# Side-chain swaps in a nanobody against an M67 family metallopeptidase

Target, an M67 family metallopeptidase from Thermaurantiacus (possibly a single domain): MRVWLARGARLAITRAAALAHPHEACGLLLGDRAAEGWRVRWASVGANVAAEPHRRFELDPGHLFAAWRAARAGGPAILGVWHSHPSGAPTLSEADRAGVTDPGWLWLVVTPEDMAVFLPDPEQASGFRPLLLLPEDAGSV

Starting nanobody: QVQLVESGGGLVQAGGSLRLSCAASGFTFSNRYMAWYRQAPGKEREWVAAISPSGRAAKYADSVKGRFTISRDNAKNTVYLQMNSLKPEDTAVYYCYVFLSGDYWGQGTQVTVSA

Here is the predicted structure of the unmutated complex.
Amino acid sequence: MRVWLARGARLAITRAAALAHPHEACGLLLGDRAAEGWRVRWASVGANVAAEPHRRFELDPGHLFAAWRAARAGGPAILGVWHSHPSGAPTLSEADRAGVTDPGWLWLVVTPEDMAVFLPDPEQASGFRPLLLLPEDAGSV
Amino acid sequence: QVQLVESGGGLVQAGGSLRLSCAASGFTFSNRYMAWYRQAPGKEREWVAAISPSGRAAKYADSVKGRFTISRDNAKNTVYLQMNSLKPEDTAVYYCYVFLSGDYWGQGTQVTVSA
């Protein structure tokens, strides 16, 4: 199973993360689920409403429910969530593990230097399984 | 098993107030987004309000802004809808909803607002 990230989605995530620094940015991964994996075509940027936004994220509920309604109306599927670690490694924290809501959702973490994607997996000691993140947008046919 | 049980509905005069409750079980409540929806007879179910897991952020449909307040008590696994300045147009079955991998709805509680 693989995750293809469109160039536009990658740029939206990295730009939003840079603009939010030193706070965590967050949003949704949108696109299509297919037999070969996940095609992330867009990334949304939502407000981070956490009490301590420099070390936590909590996505604005209006943003989430608007995306859910759009998906129900035939728009892009919600594939998962992304958030930034302004000064950390591209790994998921214990707080991130506690926040898992849907075991089928992707979790993408971005830092100033790197990006990684995970799927919740209770059999892993970390609670997450790393997935292969591939570029799709540039030069894909 | 996921369960959502609404209560607090009833008959009330226009301008009155009601407080709805939704007791949740079968999932980790404190890390879930919760919402209220409503459905009037012959109409589609519509979103009313949503609240973040911490309870710090809430959002409302335009038709209820300033009159309704969603809140939660994570120690009691309960979400609330305080409904003030009720209008006949608010007459509906009100449903608690949890955002998970699928739709999970309560049985609903009837709210009837008379002139």

The site centred on a target helix bearing P61, L64, F65 and W68. It was flanked on one side by E58 and the V49–A51 loop, and on the other by the stretch from A98 to W105. Residues are numbered sequentially along each chain, not by an antibody scheme. All structures and outcomes were computed, not measured.

## Round 1: R32Y/F99L

The binder's R32, in CDR1, hydrogen-bonded to the backbone of target V100 and T101, while F99, in CDR3, lay against target L64, W68 and W105. The double swap came out ahead in the prediction and became the parent sequence, the design on which further swaps were made.

Y32 kept the bond to T101 and also packed against it, and L99 touched the same residues as F99 had. Either could have improved the fit, since neither was tried alone.

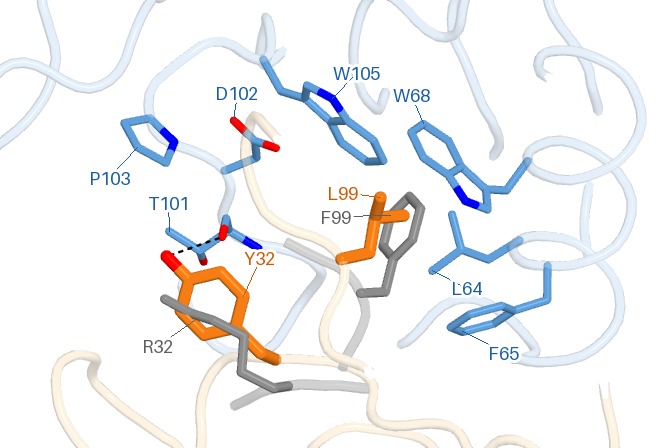
R32Y/F99L near target L64, W68, T101 and W105, with old side chains in gray, new ones in orange and target residues in blue. Only one of the repeated predictions is pictured each time, with dashes for its possible hydrogen bonds; the text goes by what most predictions agree on, which may be fewer bonds.

## Round 2: L100S

L100, in the binder's CDR3, only grazed target T101 and D102. Serine ranked better, so L100S joined the parent sequence.

S100 itself merely brushed target R72 and D102, but binder L99 now reached target F65, and binder S101 added a hydrogen bond to D102. Removing a little-used hydrophobic side chain may have let the loop settle closer.

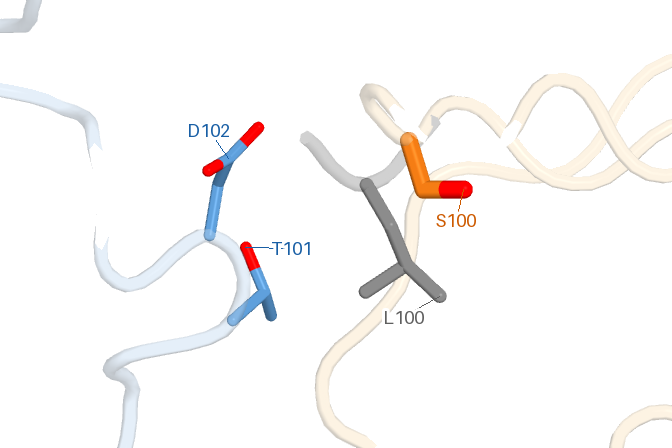
L100S beside target T101 and D102.

## Round 3: N31Y

In CDR1, binder N31 hydrogen-bonded to the backbone of target A98 and rested on G99. Tyrosine scored below the parent sequence and was dropped.

Y31 skimmed target E94, R97, G99 and V100. Although binder L99 gained contact with target T101, the ring apparently could not replace the small amide's hydrogen bond.

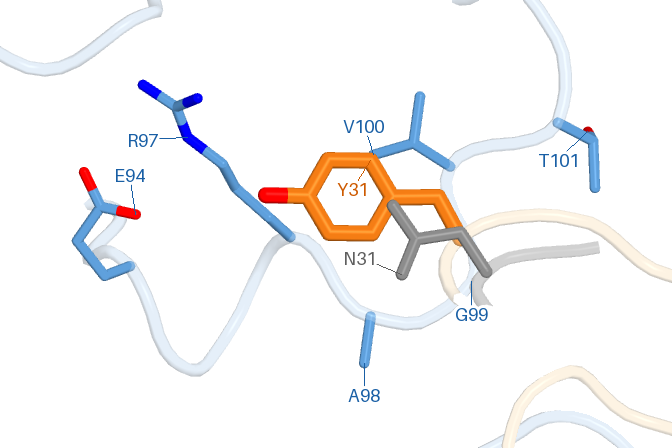
N31Y among target E94 and R97 through T101.

## Round 4: S52T/L99F

Binder S52, in CDR2, hydrogen-bonded to target E58 and packed against E58 and P61. L99 sat among target L64, F65, W68 and W105. Predicted affinity fell sharply, and neither swap was kept.

T52 retained the serine's contacts, whereas F99 missed W105. Despite some new packing elsewhere, binder N31 lost its bond to target A98, and binder W47 and P53 came off target R69 and E58. Extra bulk at either position may have shifted the binder.

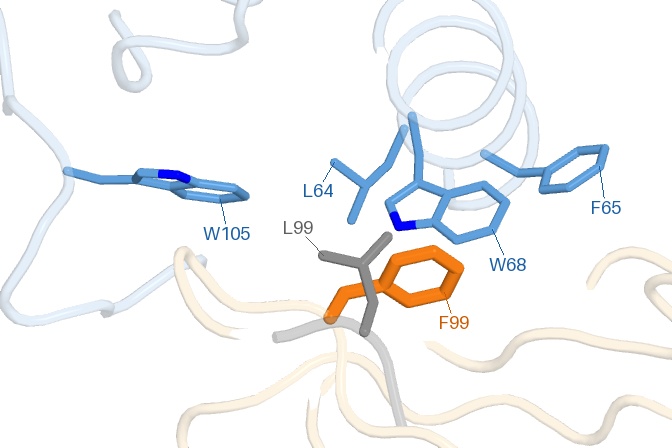
L99F with target L64, F65, W68 and W105.

## Round 5: S54E

The binder's S54, in CDR2, held target E58 through both backbone and side-chain hydrogen bonds. Glutamate was predicted to be strongly deleterious, and the parent sequence stood.

E54 kept the backbone bond and formed a salt bridge with the target's R56, while the binder's own R56 lost contact with target A50. Trading a hydroxyl for a negative charge next to E58 probably cost more than the bridge returned.

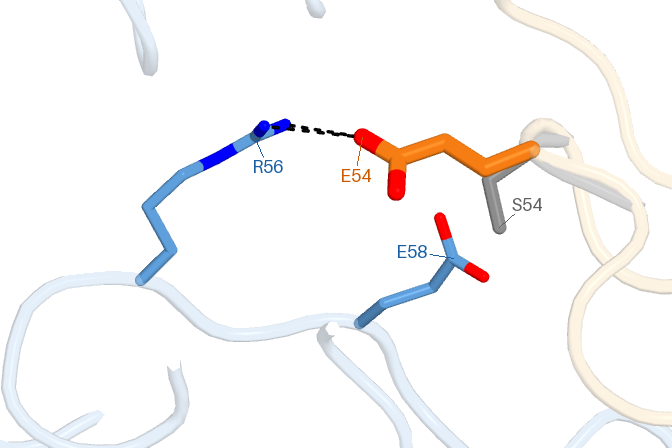
S54E next to target R56 and E58.

## Round 6: A50V/S101R

Binder A50, in CDR2, touched target F65, and S101, in CDR3, hydrogen-bonded to target D102. The pair was predicted to be roughly neutral and was not carried forward.

V50 reached target P61 as well as F65, while R101 found no stable partner. Binder Y37 met F65 as binder A35 and Y97 left it. Gains and losses may have cancelled, or both swaps may have mattered little.

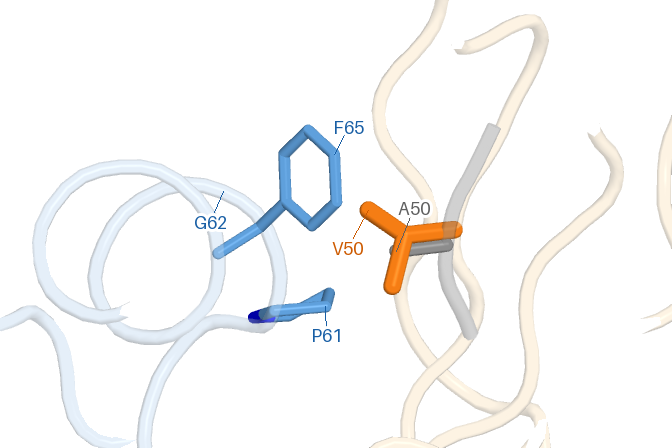
A50V with target P61, G62 and F65.

## Round 7: N31I/S52H

Both swaps replaced hydrogen-bonding binder residues: N31 bonded to the backbone of target A98, and S52 to target E58. The variant ranked far worse than the parent sequence and was discarded.

It could not be placed on the target with confidence, so its contacts were unknown. Isoleucine lacks a polar side chain and histidine may have crowded E58, but their effects could not be separated.

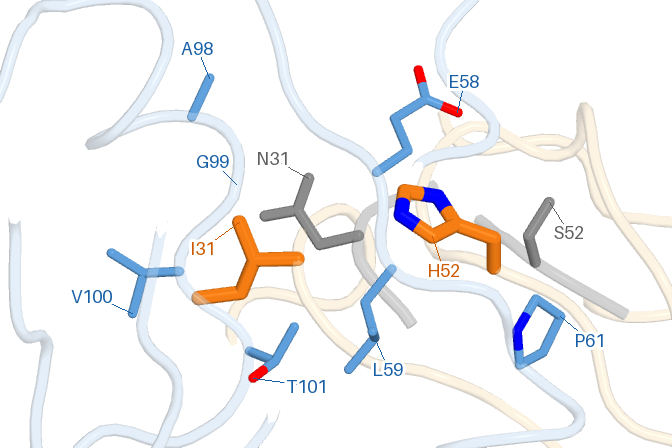
N31I/S52H with target E58, P61, A98 and G99.

## Round 8: Y33S/A50D

Binder Y33, in CDR1, hydrogen-bonded to the backbone of target L59 and lay across L59, P61 and L64. Binder A50 met target F65. This design came out far behind in the prediction, leaving the parent sequence unchanged.

No reliable binding arrangement emerged. Losing the ring and putting a charge beside F65 could each have disrupted this hydrophobic patch.

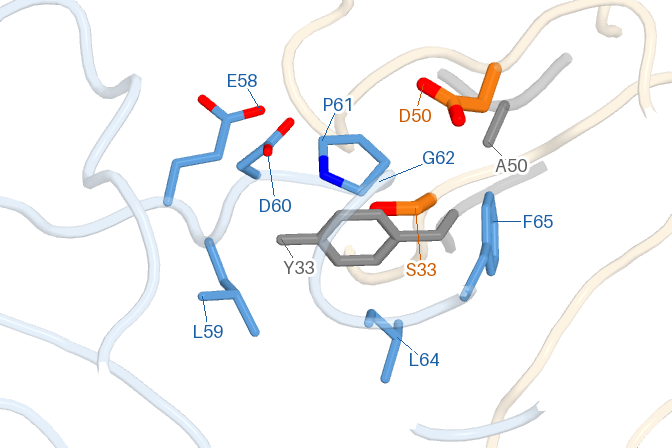
Y33S/A50D with target L59, P61, L64 and F65.

## Round 9: L99I

Binder L99 nestled against target L64, F65, W68 and W105. With its isomer isoleucine, predicted affinity fell, so leucine stayed.

I99 touched the same residues, but binder N31 left target G99 and binder S101 lost its side-chain bond to target D102. Branching closer to the backbone may have nudged the neighbouring loops.

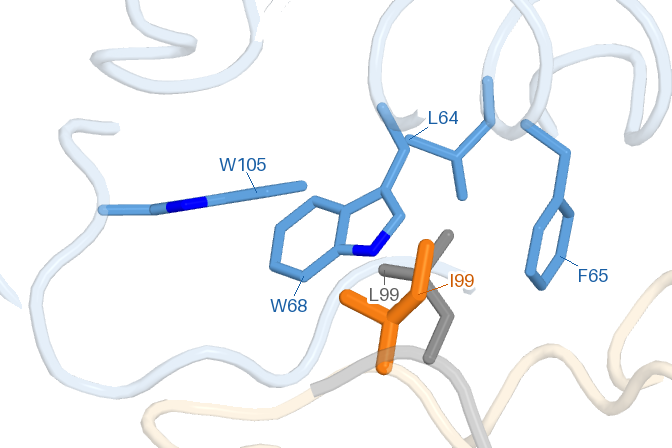
L99I among target L64, F65, W68 and W105.

## Round 10: S52L

Leucine replaced binder S52, which sat against target P61 and hydrogen-bonded to E58. The result scored far below the parent sequence and was set aside.

The modelled complex was too uncertain to read contacts from. A bulky side chain with no hydroxyl plausibly suited neither the space nor the nearby carboxylate.

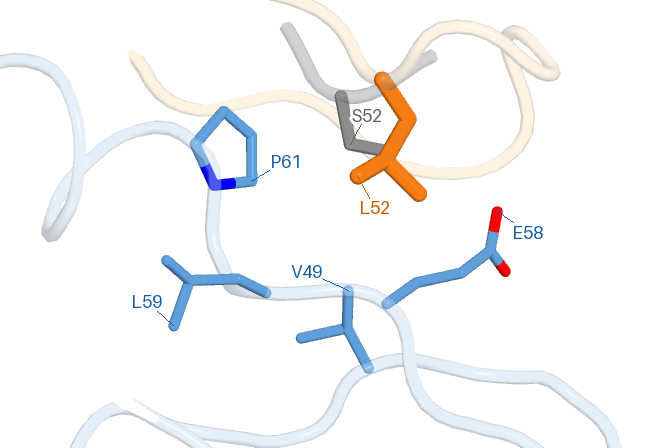
S52L with target V49, E58, L59 and P61.

## Round 11: A57S/L99F

The binder's A57, in CDR2, leaned on target V49 and P61, and L99 on target L64, F65, W68 and W105. Together the swaps ranked worse and were not retained.

Both new residues kept those partners, and only the contact of binder R56 with target A50 disappeared, so the contacts explained little. The result fitted a preference for leucine at 99, although phenylalanine was never tested alone.

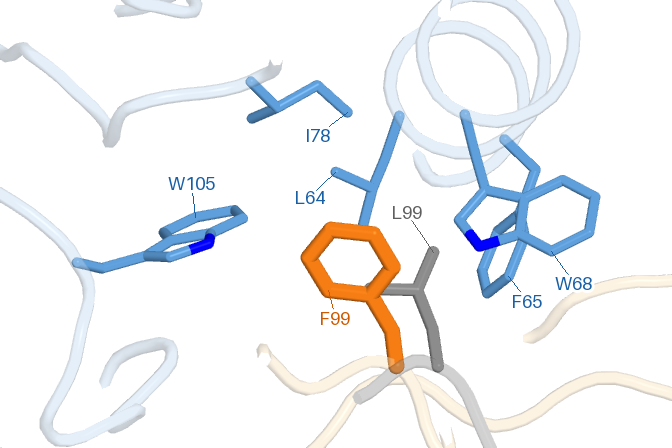
L99F with target L64, F65, W68, I78 and W105.

## Round 12: Y33N

Binder Y33, which covered target L59, P61 and L64 and bonded to the L59 backbone, was now changed alone. Predicted affinity dropped steeply, and the parent sequence kept its tyrosine.

N33 touched target L64 and F65 but no longer L59 or P61. The short amide probably lacked both the reach for the hydrogen bond and the ring's broad packing surface.

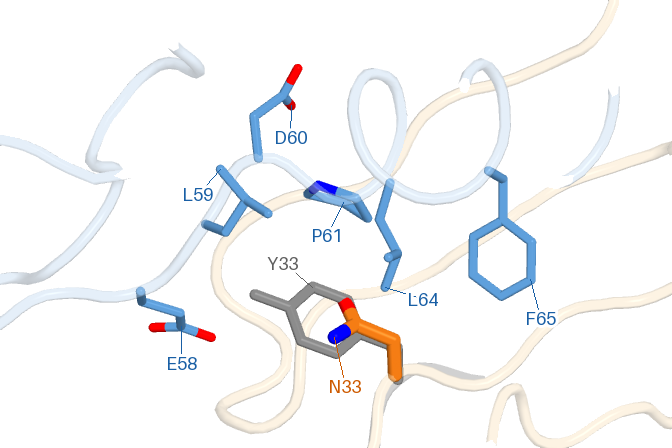
Y33N facing target L59, P61, L64 and F65.

## Round 13: Y32S/S54Y

Binder Y32 packed against target T101 and bonded to its backbone, while S54 hydrogen-bonded to target E58. The combination was predicted to be highly deleterious and was rejected.

S32 hardly reached T101, and Y54 kept only the backbone bond to E58. Binder R56 lost hold of target V49 and A50, and binder S101 lost a bond to target D102. Both flanks of the interface seemed to loosen, with neither swap clearly responsible.

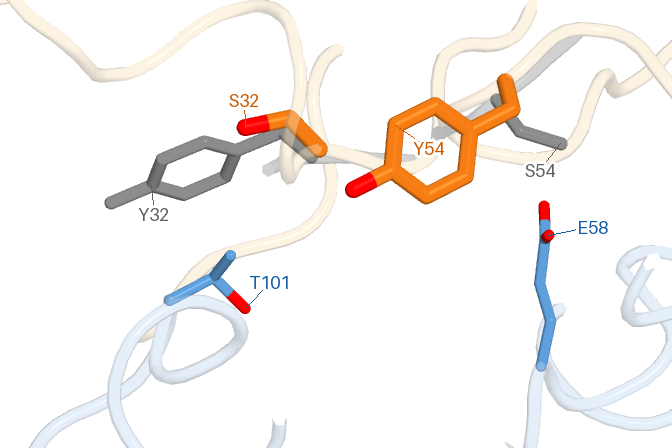
Y32S/S54Y with target T101 and E58.

## Round 14: P53R/R56L

In CDR2, binder P53 rested on target E58, and binder R56 bonded to the backbone of target V49 while lying along A50 and A51. The variant ranked far worse, so the parent sequence remained.

R53 made a backbone hydrogen bond to E58 in place of the packing, and L56 touched only A51. Loss of the proline's rigidity, the arginine's hold on the target loop, or both could account for this.

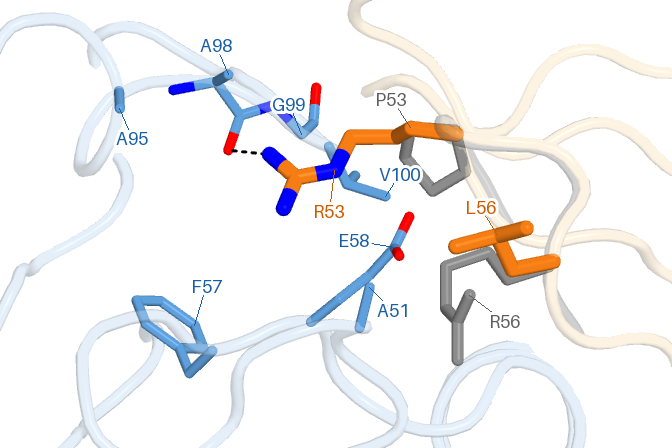
P53R/R56L near target A51, F57, E58 and G99.

## Round 15: P53K

Here lysine alone replaced binder P53, which packed against target E58. It came out behind in the prediction and was not adopted.

K53 bonded through its backbone to E58 and also reached the backbone of target G99, but binder N31 lost its contacts with target A98 and G99. As with arginine, new hydrogen bonds apparently did not make up for the proline's shape.

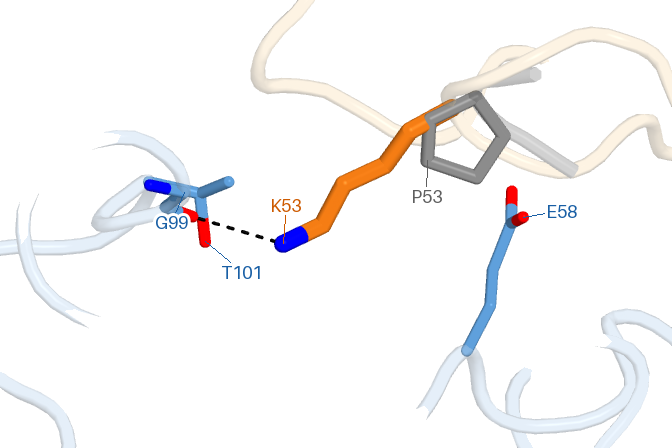
P53K with target E58, G99 and T101.

## Round 16: S52N

Asparagine took the place of binder S52, which bonded to target E58 and packed against E58 and P61. The swap scored far below the parent sequence and was left out.

N52 still bonded to E58 and touched P61, but neither it nor binder P53 packed against E58. Farther away, binder N31 and L99 lost target G99 and W105, respectively. This suggested that the position needed small size as well as a hydrogen bond.

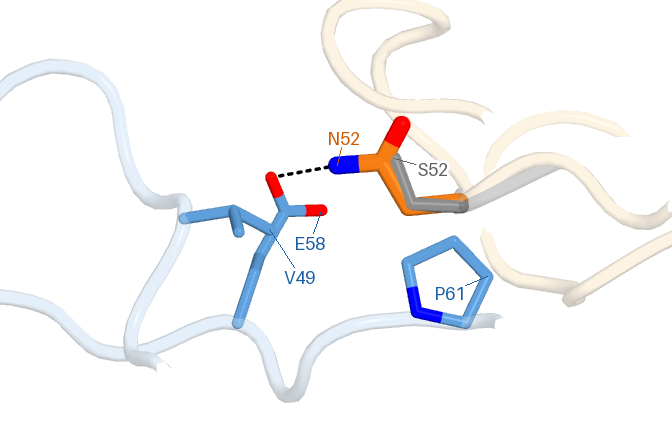
S52N beside target V49, E58 and P61.

## Final design: R32Y/F99L/L100S

The best design was the parent sequence from round 2. It ranked far better than the starting nanobody, and its interface was predicted with confidence.

Final sequence: QVQLVESGGGLVQAGGSLRLSCAASGFTFSNYYMAWYRQAPGKEREWVAAISPSGRAAKYADSVKGRFTISRDNAKNTVYLQMNSLKPEDTAVYYCYVLSSGDYWGQGTQVTVSA

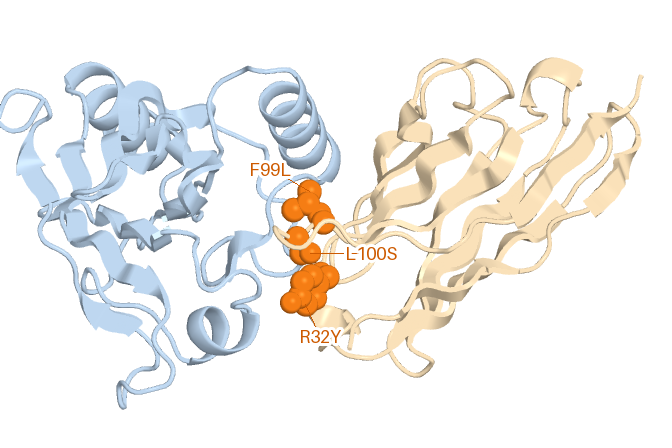
The whole final complex, with the target in pale blue, the binder in pale orange and the R32Y/F99L/L100S side chains as orange spheres.

## What the predictions favored

Around target E58, the predictions favored a compact CDR2, with small hydroxyl side chains at binder 52 and 54 and proline between them. Binder R56 reached the target's V49 backbone, though its contribution was never isolated.

On the hydrophobic patch, they favored tyrosine at binder 33, which combined packing with a bond to the target backbone, and leucine over isoleucine at 99. Binder A35, A50 and Y97 also covered target F65. Binder K59 and D103 formed salt bridges with target D60 and R72, but neither was varied.

Along target A98–D102, the preferred binder residues were hydrogen-bonding N31 and Y32, the latter tested only alongside other swaps, and serine over leucine at 100.

The changes to avoid were larger side chains at binder 52, even polar ones, a negative charge at 54, long basic residues at 53, a bulky ring at 31 and loss of the ring at 33. New contacts seldom helped the prediction when they came at the expense of existing ones.